# Mutations in an antibody Fv designed against a Pseudomonas histidine kinase

The target was a histidine kinase from Pseudomonas, possibly a single domain of the protein. The site was a helical surface with both charged and nonpolar side chains.

Target sequence: MSRNNIQQLQGTEAWYSLLQDRAALLANPGAHHSVLITEARKLYSGNTIDRDELSDMLEQADGALSYAVEALLDGHESD

Starting Fv: VH: QVKLVQSGAEVKKPGASVKVSCKASGYFFRSLLFAWVRQAPGQGLEWIGEILIYLGETNYAQKFQGRATMTADTSTSTVYMELSSLRSEDTAVYYCARVYSSIAYLGVWGQGTTVTVSS VL: DIQMTQSPSSLSASVGDRVTITCQASQDIDKNLNWYQQKPGKAPKLLIYYAELLQSGVPSRFSGSGSGTDYTFTISSLQPEDIATYYCQQSISDSYTFGGGTKVEIK

Computed backbone of the complex, before any changes:
Amino acid sequence: MSRNNIQQLQGTEAWYSLLQDRAALLANPGAHHSVLITEARKLYSGNTIDRDELSDMLEQADGALSYAVEALLDGHESD
Amino acid sequence: QVKLVQSGAEVKKPGASVKVSCKASGYFFRSLLFAWVRQAPGQGLEWIGEILIYLGETNYAQKFQGRATMTADTSTSTVYMELSSLRSEDTAVYYCARVYSSIAYLGVWGQGTTVTVSS
Amino acid sequence: DIQMTQSPSSLSASVGDRVTITCQASQDIDKNLNWYQQKPGKAPKLLIYYAELLQSGVPSRFSGSGSGTDYTFTISSLQPEDIATYYCQQSISDSYTFGGGTKVEIK
């Protein structure tokens, strides 16, 4: 495995760690979503990921936003 | 995923108002962003504005600022667009569409509502 | 506002022809550009987003490319069901704008 392959795996892995950071996501869903989008686009522009990976990552970021909004609003409604 | 069903055709006189509805079927309505786009007969597409449901935030094209009002009713999963002080040039098909927030594209469209403004 | 200049306004081509439509933005839009197909009497349908990503269910004969201010939409082999008007739309600003449209017909 070349050093470029190792670097690519680390960059994508860092992005999925951001996606899975539920504390940051719930603290500010809109801001965290914007970071996820920006970082995915950087990986694409840098050729770390291809078109299909970018598409999948953007869908996952939108799903994370939806989850966080519903979780926060349901918590407030129970108050 | 999300299906959008709009209210029926309207005929109005100049100076009146019209309120078009767009009912969304699907989960996560409160996290969604909706846009309104119109198309006059034989013309292209014109963006009117958008509404982000859970914040209630709206953003209108400058041309429609002060005349367009977008609202939502989460209990019925319905978004509304009201256009006041109607003129004949407001005659158009009005579309609602879901904006996918990650790239701001209009991925799901309603069937359109024809609004006719005539004397 | 970002102005979108779409060319040509109309075209005619034979079945099987390669069709190319262009959009030029008045400033750099960094691939924040989408392509829609609209058939008469129907709502627009998204084909391409982020300049080059194909929407699910869209045939592979449709493609997009470009960067900066210059973007291209291509139908590799025109089919009869591709008769429609095509629109580009920039999504980099909060005030989205559409190109003027390109009407595609079969000769």

All structures and binding effects here were computed, and none is an experimental finding. Heavy-chain (HC) and light-chain (LC) residues are numbered sequentially along each chain, and residues without a prefix belong to the target. Each design was compared with its parent, the best design up to that point.

In the starting model, CDR-H1 lay along S66, V69, E70, L73 and D74, and CDR-H2 also met V69. CDR-H3 reached I37, R41, L58 and D62, while the light chain covered R41, Y44, R51, L54 and S55.

## 1. HC G107A

The predicted interface for HC G107A was worse than the parent's. This CDR-H3 glycine had made no steady contact, yet the mutant could not be placed confidently on the target. The added methyl group may have restricted the loop's conformation.

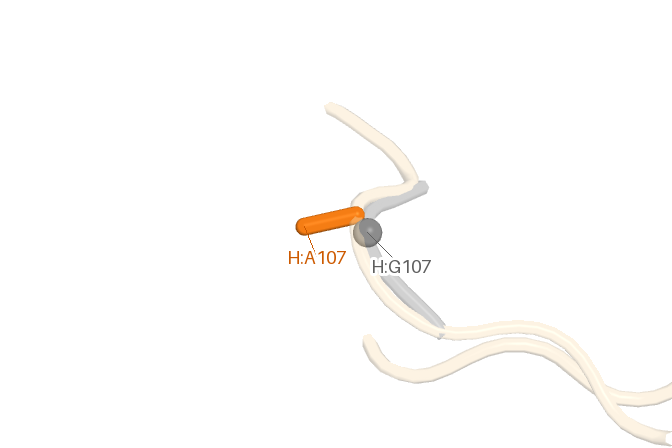
HC G107A, with no target residue close enough to draw; close-ups show old side chains in gray, new ones in orange and target residues in blue. Dashes in these pictures mark polar contacts in a single prediction; the text goes by what most predictions agree on, which may be fewer bonds.

## 2. HC Y54I

HC Y54I likely disfavored complex formation, by a large margin. The CDR-H2 tyrosine had packed against V69, and no reliable pose emerged with isoleucine. Hydrophobicity alone therefore seemed insufficient, and the tyrosine's reach, ring or hydroxyl may have mattered.

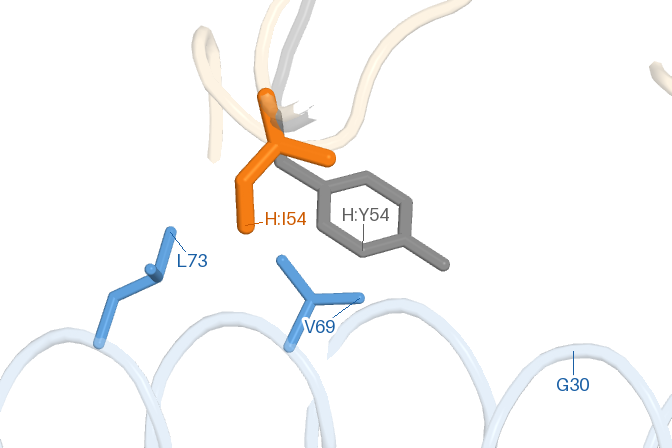
HC Y54I laid onto the parent's pose, with target G30, V69 and L73.

## 3. HC F29Y/Y100L, LC Y49K

When HC F29Y/Y100L and LC Y49K were introduced, the predicted complex was much weaker. HC F29 and HC Y100 had only grazed E70 and D62, respectively, while the framework residue LC Y49 hydrogen-bonded to S55. Losing that tyrosine was a plausible cause, but the binding mode became uncertain and no mutation could be singled out.

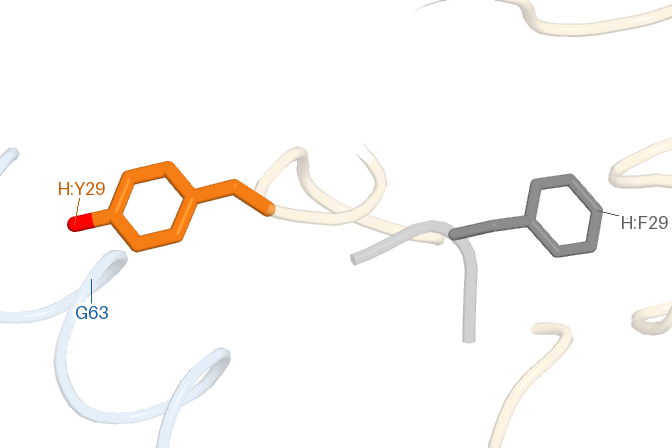
HC F29Y laid onto the parent's pose, with target G63.

## 4. HC Y54I, LC K31F/Y49N

With HC Y54I and LC K31F/Y49N in place, the binder fell far below the parent in predicted binding and had no dependable pose. LC K31 had made no steady contact, and asparagine was probably too short to reach S55 as LC Y49 had. Because HC Y54I had already caused a large drop alone, little could be learned about the other two.

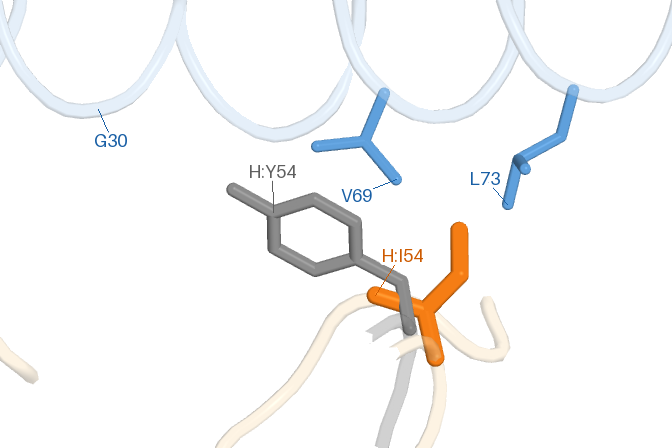
HC Y54I superposed on the parent's pose, near target G30, V69 and L73.

## 5. HC F28L/S31V, LC Y50E

With HC F28L/S31V and LC Y50E, the binder was predicted to bind far less tightly, and its placement was unresolved. HC F28 had rested against S66 and E70. Valine could not supply the hydrogen bond from HC S31 to S66, and glutamate lacked the ring that LC Y50 had laid against R41, Y44 and L54. Any of these changes could have contributed.

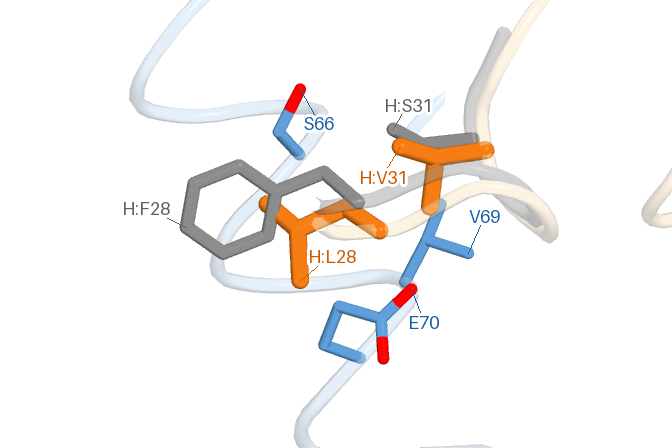
HC S31V and HC F28L laid onto the parent's pose, with target S66, V69 and E70.

## 6. LC E52F

The modelled interface for LC E52F was far worse than the parent's. This CDR-L2 glutamate had both packed against Y44 and hydrogen-bonded to it. Phenylalanine gave no trustworthy pose, suggesting that an aromatic neighbor for Y44 was a poor substitute for the carboxylate.

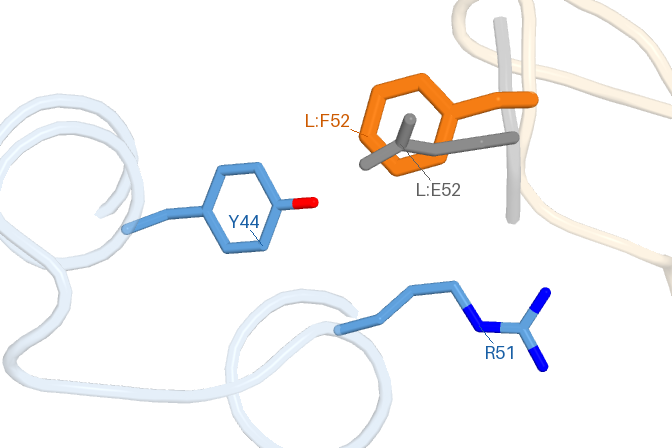
LC E52F, with target Y44 and R51.

## 7. HC F29H/R30I/I103E

HC F29H/R30I/I103E likely disfavored binding strongly, and the model did not settle on a pose. HC R30 had formed salt bridges with E70 and D74 and packed on L73, and isoleucine removed its charge. HC I103E put an acid where a nonpolar side chain had met L58, while HC F29 had only brushed E70. The first two changes were chemically plausible causes, though neither was isolated.

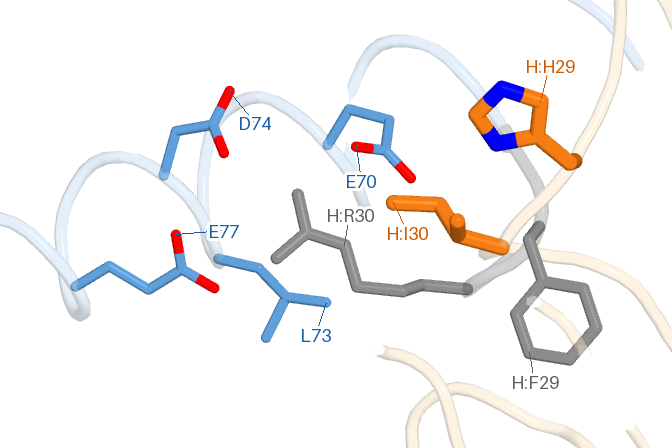
HC R30I and HC F29H laid onto the parent's pose, with target E70, L73, D74 and E77.

## 8. HC Y54F, LC Y49S/Y50D

Introducing HC Y54F and LC Y49S/Y50D greatly weakened the predicted complex and left its geometry uncertain. HC Y54, beside V69, lost only its hydroxyl. The light chain lost two rings, from the residues that had engaged S55 and the R41, Y44 and L54 patch. Short polar side chains probably could not cover that surface, although the hydroxyl may also have mattered.

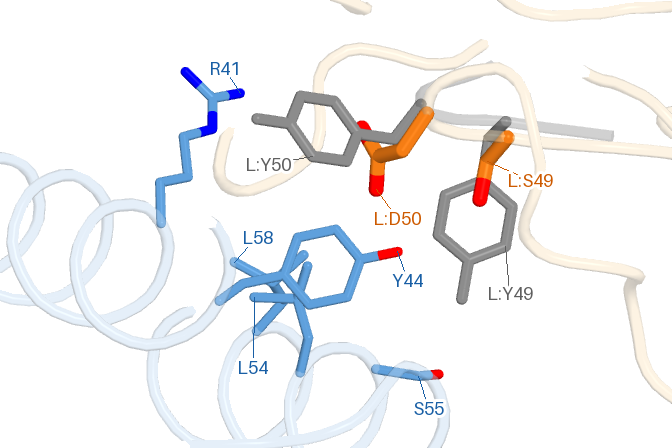
LC Y50D and LC Y49S laid onto the parent's pose, with target R41, Y44, L54, S55 and L58.

## 9. HC R30A, LC N32Y/L53F

The binder carrying HC R30A and LC N32Y/L53F was predicted to underperform the parent by a wide margin, with no credible pose. Alanine could not pair with E70 and D74. Bulky rings also replaced LC N32, which had hydrogen-bonded to R41, and LC L53, which had packed on R51 and L54. Lost charge pairing and crowding were both possible explanations.

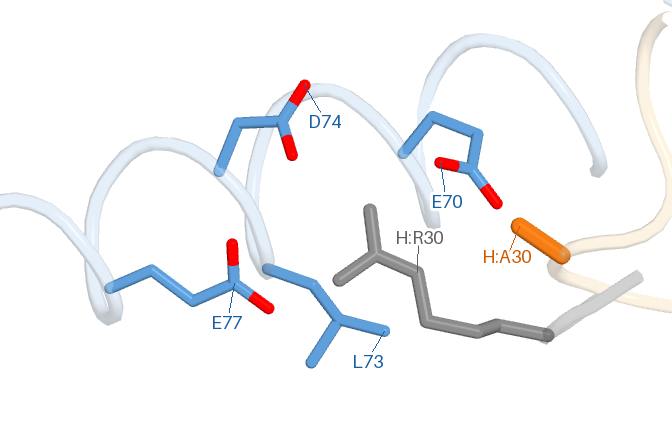
HC R30A laid onto the parent's pose, with target E70, L73, D74 and E77.

## 10. LC Y50L/E52Q/L53Y

With LC Y50L/E52Q/L53Y, the modelled binder appeared to hold the target much less tightly and could not be positioned with confidence. These CDR-L2 residues had together covered R41, Y44, R51 and L54. The mutations moved the aromatic ring along the loop and neutralized the partner of Y44, so the patch may need a particular arrangement of shape and charge.

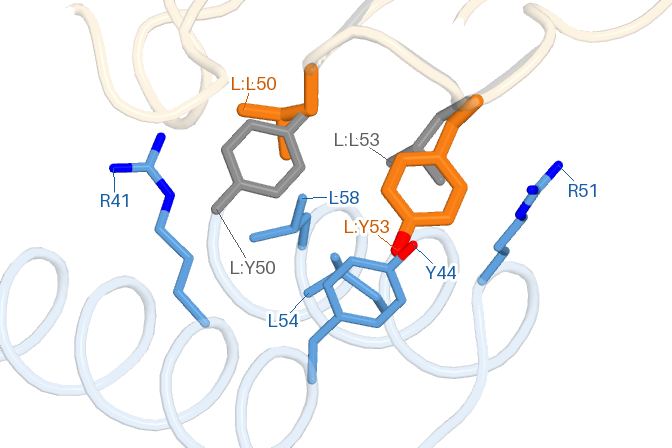
LC Y50L and LC L53Y laid onto the parent's pose, with target R41, Y44, R51, L54 and L58.

## 11. HC F28S/S101H, LC D94Y

The predicted interface for HC F28S/S101H with LC D94Y was better than the parent's, and this design became the new parent.

HC S101 had only hydrogen-bonded to D62. The histidine bonded to D62 through both side chain and backbone, bonded to the L58 backbone, and packed against I37, L58, E59 and D62. Its neighbor HC S102 gave up packing on I37 and L58 and a hydrogen bond to D62. HC S28 only grazed S66 and E70, where phenylalanine had packed, and LC position 94 made no steady contact before or after. A polar ring plausibly suited this mixed acidic and nonpolar patch, but the histidine was not tested alone.

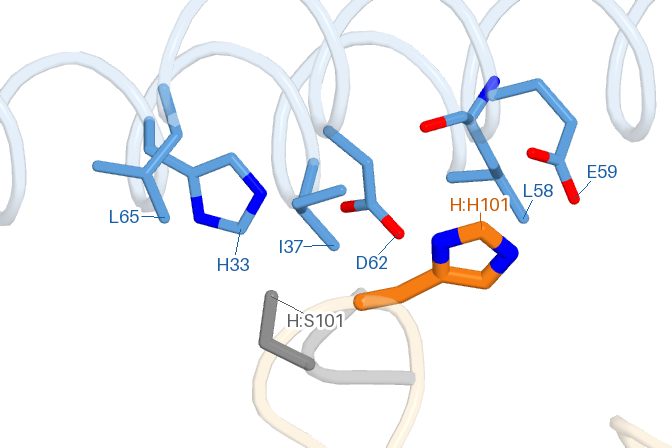
HC S101H, with target H33, I37, L58, E59, D62 and L65.

## 12. LC Y96R

LC Y96R likely disfavored complex formation. Neither side chain at this CDR-L3 position contacted the target steadily. In CDR-H3, HC H101 lost its bond to the L58 backbone, while HC S102 gained packing on I37 and HC I103 on L58. The effect seemed indirect, and these mixed shifts did not clearly explain it.

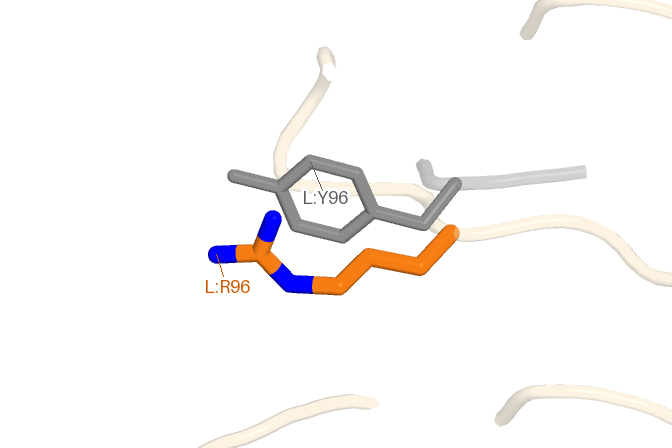
LC Y96R, with no target residue close enough to draw.

## 13. HC Y27K/Y54L/Y105F

When HC Y27K/Y54L/Y105F was introduced, the computed complex was far weaker and its pose unreliable. HC Y27 had lightly touched S66, and HC Y105 had no steady contact. In this parent, HC Y54 hydrogen-bonded to the G30 backbone as well as packing on V69. Leucine could not make that bond, and the outcome resembled that of isoleucine in design 2.

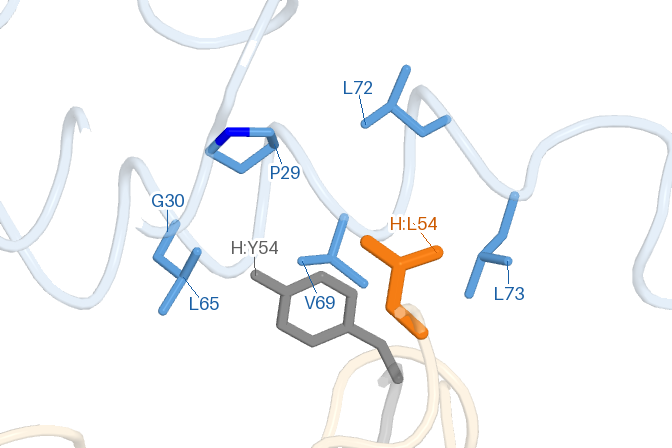
HC Y54L, with target P29, G30, L65, V69, L72 and L73.

## 14. HC R30Y/Y54M/Y105E

With HC R30Y/Y54M/Y105E in place, predicted binding fell far short of the parent's, and no convincing pose was found. Tyrosine could not form the salt bridges of HC R30 with E70 and D74, and methionine lacked the hydroxyl with which HC Y54 could reach G30. HC Y105E added a charge at a position without steady contact. The individual effects could not be separated.

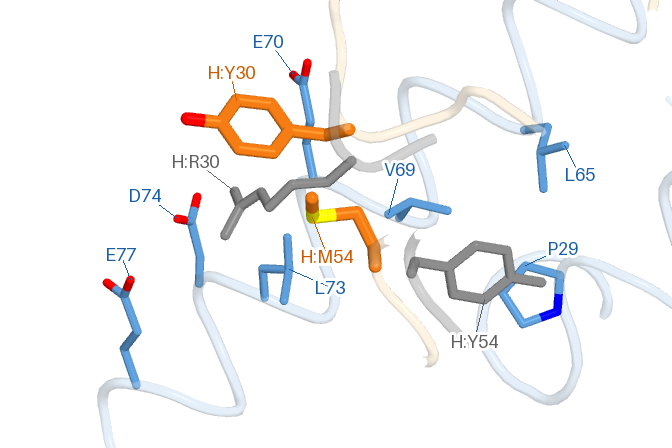
HC R30Y and HC Y54M, with target P29, L65, V69, E70, L73, D74 and E77.

## 15. HC S102R/I103F, LC Y49W

With HC S102R/I103F and LC Y49W, the binder was expected to bind much less tightly, and its orientation was undetermined. HC S102 and HC I103 had only lightly touched H33 and R41, respectively, and LC Y49 had bonded to S55. All three side chains grew, so crowding was possible, as was repulsion between the new arginine and R41.

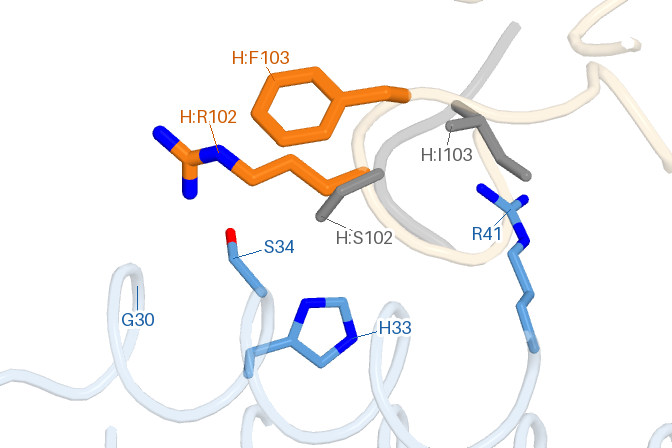
HC S102R and HC I103F, with target G30, H33, S34 and R41.

## 16. HC L32M

The modelled interface for HC L32M was better than the parent's, and the mutation was carried forward. Neither leucine nor methionine at this CDR-H1 position made steady target contact, and HC H101 lost its packing on E59. The contacts did not explain the gain, though the more flexible methionine may have fitted better within the antibody.

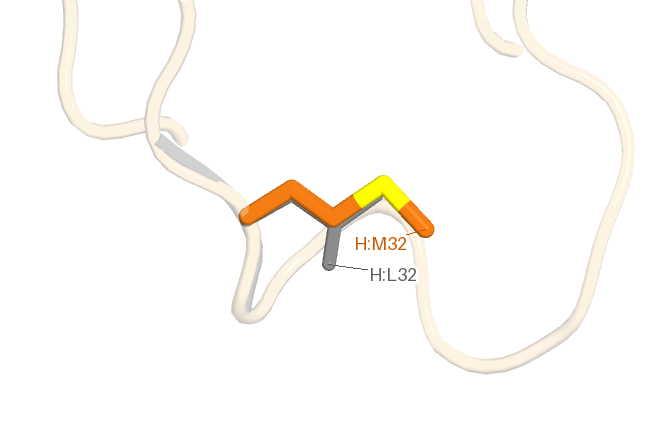
HC L32M, with no target residue close enough to draw.

## 17. HC I103T/Y105A, LC Q55H

HC I103T/Y105A with LC Q55H likely favored complex formation by a large margin, and all three mutations were kept.

HC I103 had grazed R41, and the threonine grazed R41 and L58. HC position 105 and LC position 55 had no steady contact before or after. Elsewhere, HC S28 gained packing on E70 and HC S31 a hydrogen bond to S66. HC H101 shifted its packing from L58 to L65, and HC S102 lost a hydrogen bond to H33. Smaller CDR-H3 side chains may have let the heavy chain seat better, but no mutation could be credited individually.

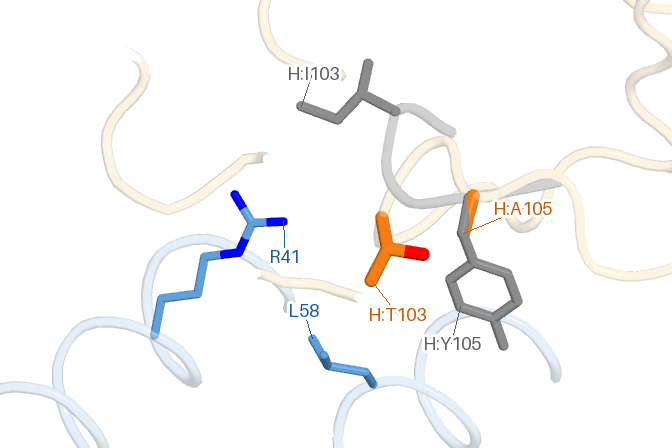
HC I103T and HC Y105A, with the parent laid onto the new pose and target R41 and L58 drawn.

## 18. HC S28F/H101L/T103L

When HC S28F/H101L/T103L was introduced, the predicted complex was much weaker. Phenylalanine packed on S66 and E70 but lacked the hydrogen bond from HC S28 to S66. HC H101 had packed on L65, whereas leucine only skimmed H33, D62 and L65. HC L103 grazed R41 and L58, as threonine had.

HC Y54 gained a bond to the G30 backbone, but LC Y49 lost its bond to S55, and LC Y50 and LC L53 lost their packing on L54. The more hydrophobic heavy chain may have shifted the Fv enough to loosen the light chain's hold.

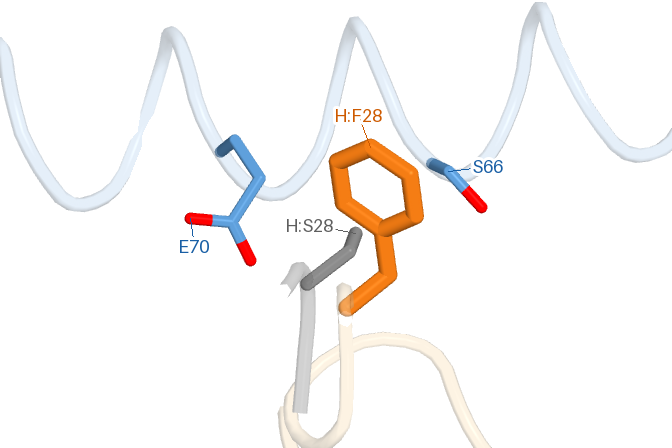
HC S28F, with target S66 and E70.

## The best design and what the target favored

Design 17 was the best overall, with a confidently modelled interface and far better predicted binding than the starting Fv. It carried HC F28S/L32M/S101H/I103T/Y105A and LC Q55H/D94Y.

Final Fv: VH: QVKLVQSGAEVKKPGASVKVSCKASGYSFRSMLFAWVRQAPGQGLEWIGEILIYLGETNYAQKFQGRATMTADTSTSTVYMELSSLRSEDTAVYYCARVYHSTAALGVWGQGTTVTVSS VL: DIQMTQSPSSLSASVGDRVTITCQASQDIDKNLNWYQQKPGKAPKLLIYYAELLHSGVPSRFSGSGSGTDYTFTISSLQPEDIATYYCQQSISYSYTFGGGTKVEIK

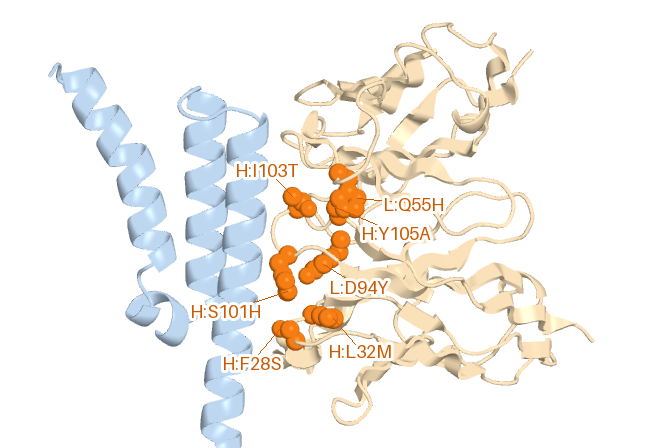
The final complex, with the target in pale blue, the binder in pale orange and side chains that differ from the start as orange spheres.

On the acidic helix face, the predictions favored a long cationic side chain at HC R30, which paired with E70, D74 and E77 and packed on L73. Small hydroxyl side chains at HC S28 and HC S31 bonded to S66, and the HC Y54 ring covered V69.

In the center, they favored a polar ring at HC H101, against L65, next to a small HC S102, which packed on I37 and L58 and hydrogen-bonded to R41 and D62. Compact residues at HC positions 103 and 105 accompanied the largest gain.

On the light chain, they favored the original contact residues. LC N32, LC Y49 and LC E52 supplied hydrogen bonds to R41, S55 and Y44, respectively. The LC Y50 ring packed against R41, Y44 and L54, and the aliphatic LC L53 against R51 and L54.

The clearest changes to avoid, each unfavorable alone in the predictions, were HC Y54I, LC E52F, HC G107A and LC Y96R. The models also argued against replacing HC R30, LC Y49 or LC Y50 and against enlarging HC positions 102 and 103, although that evidence came only from combined mutations.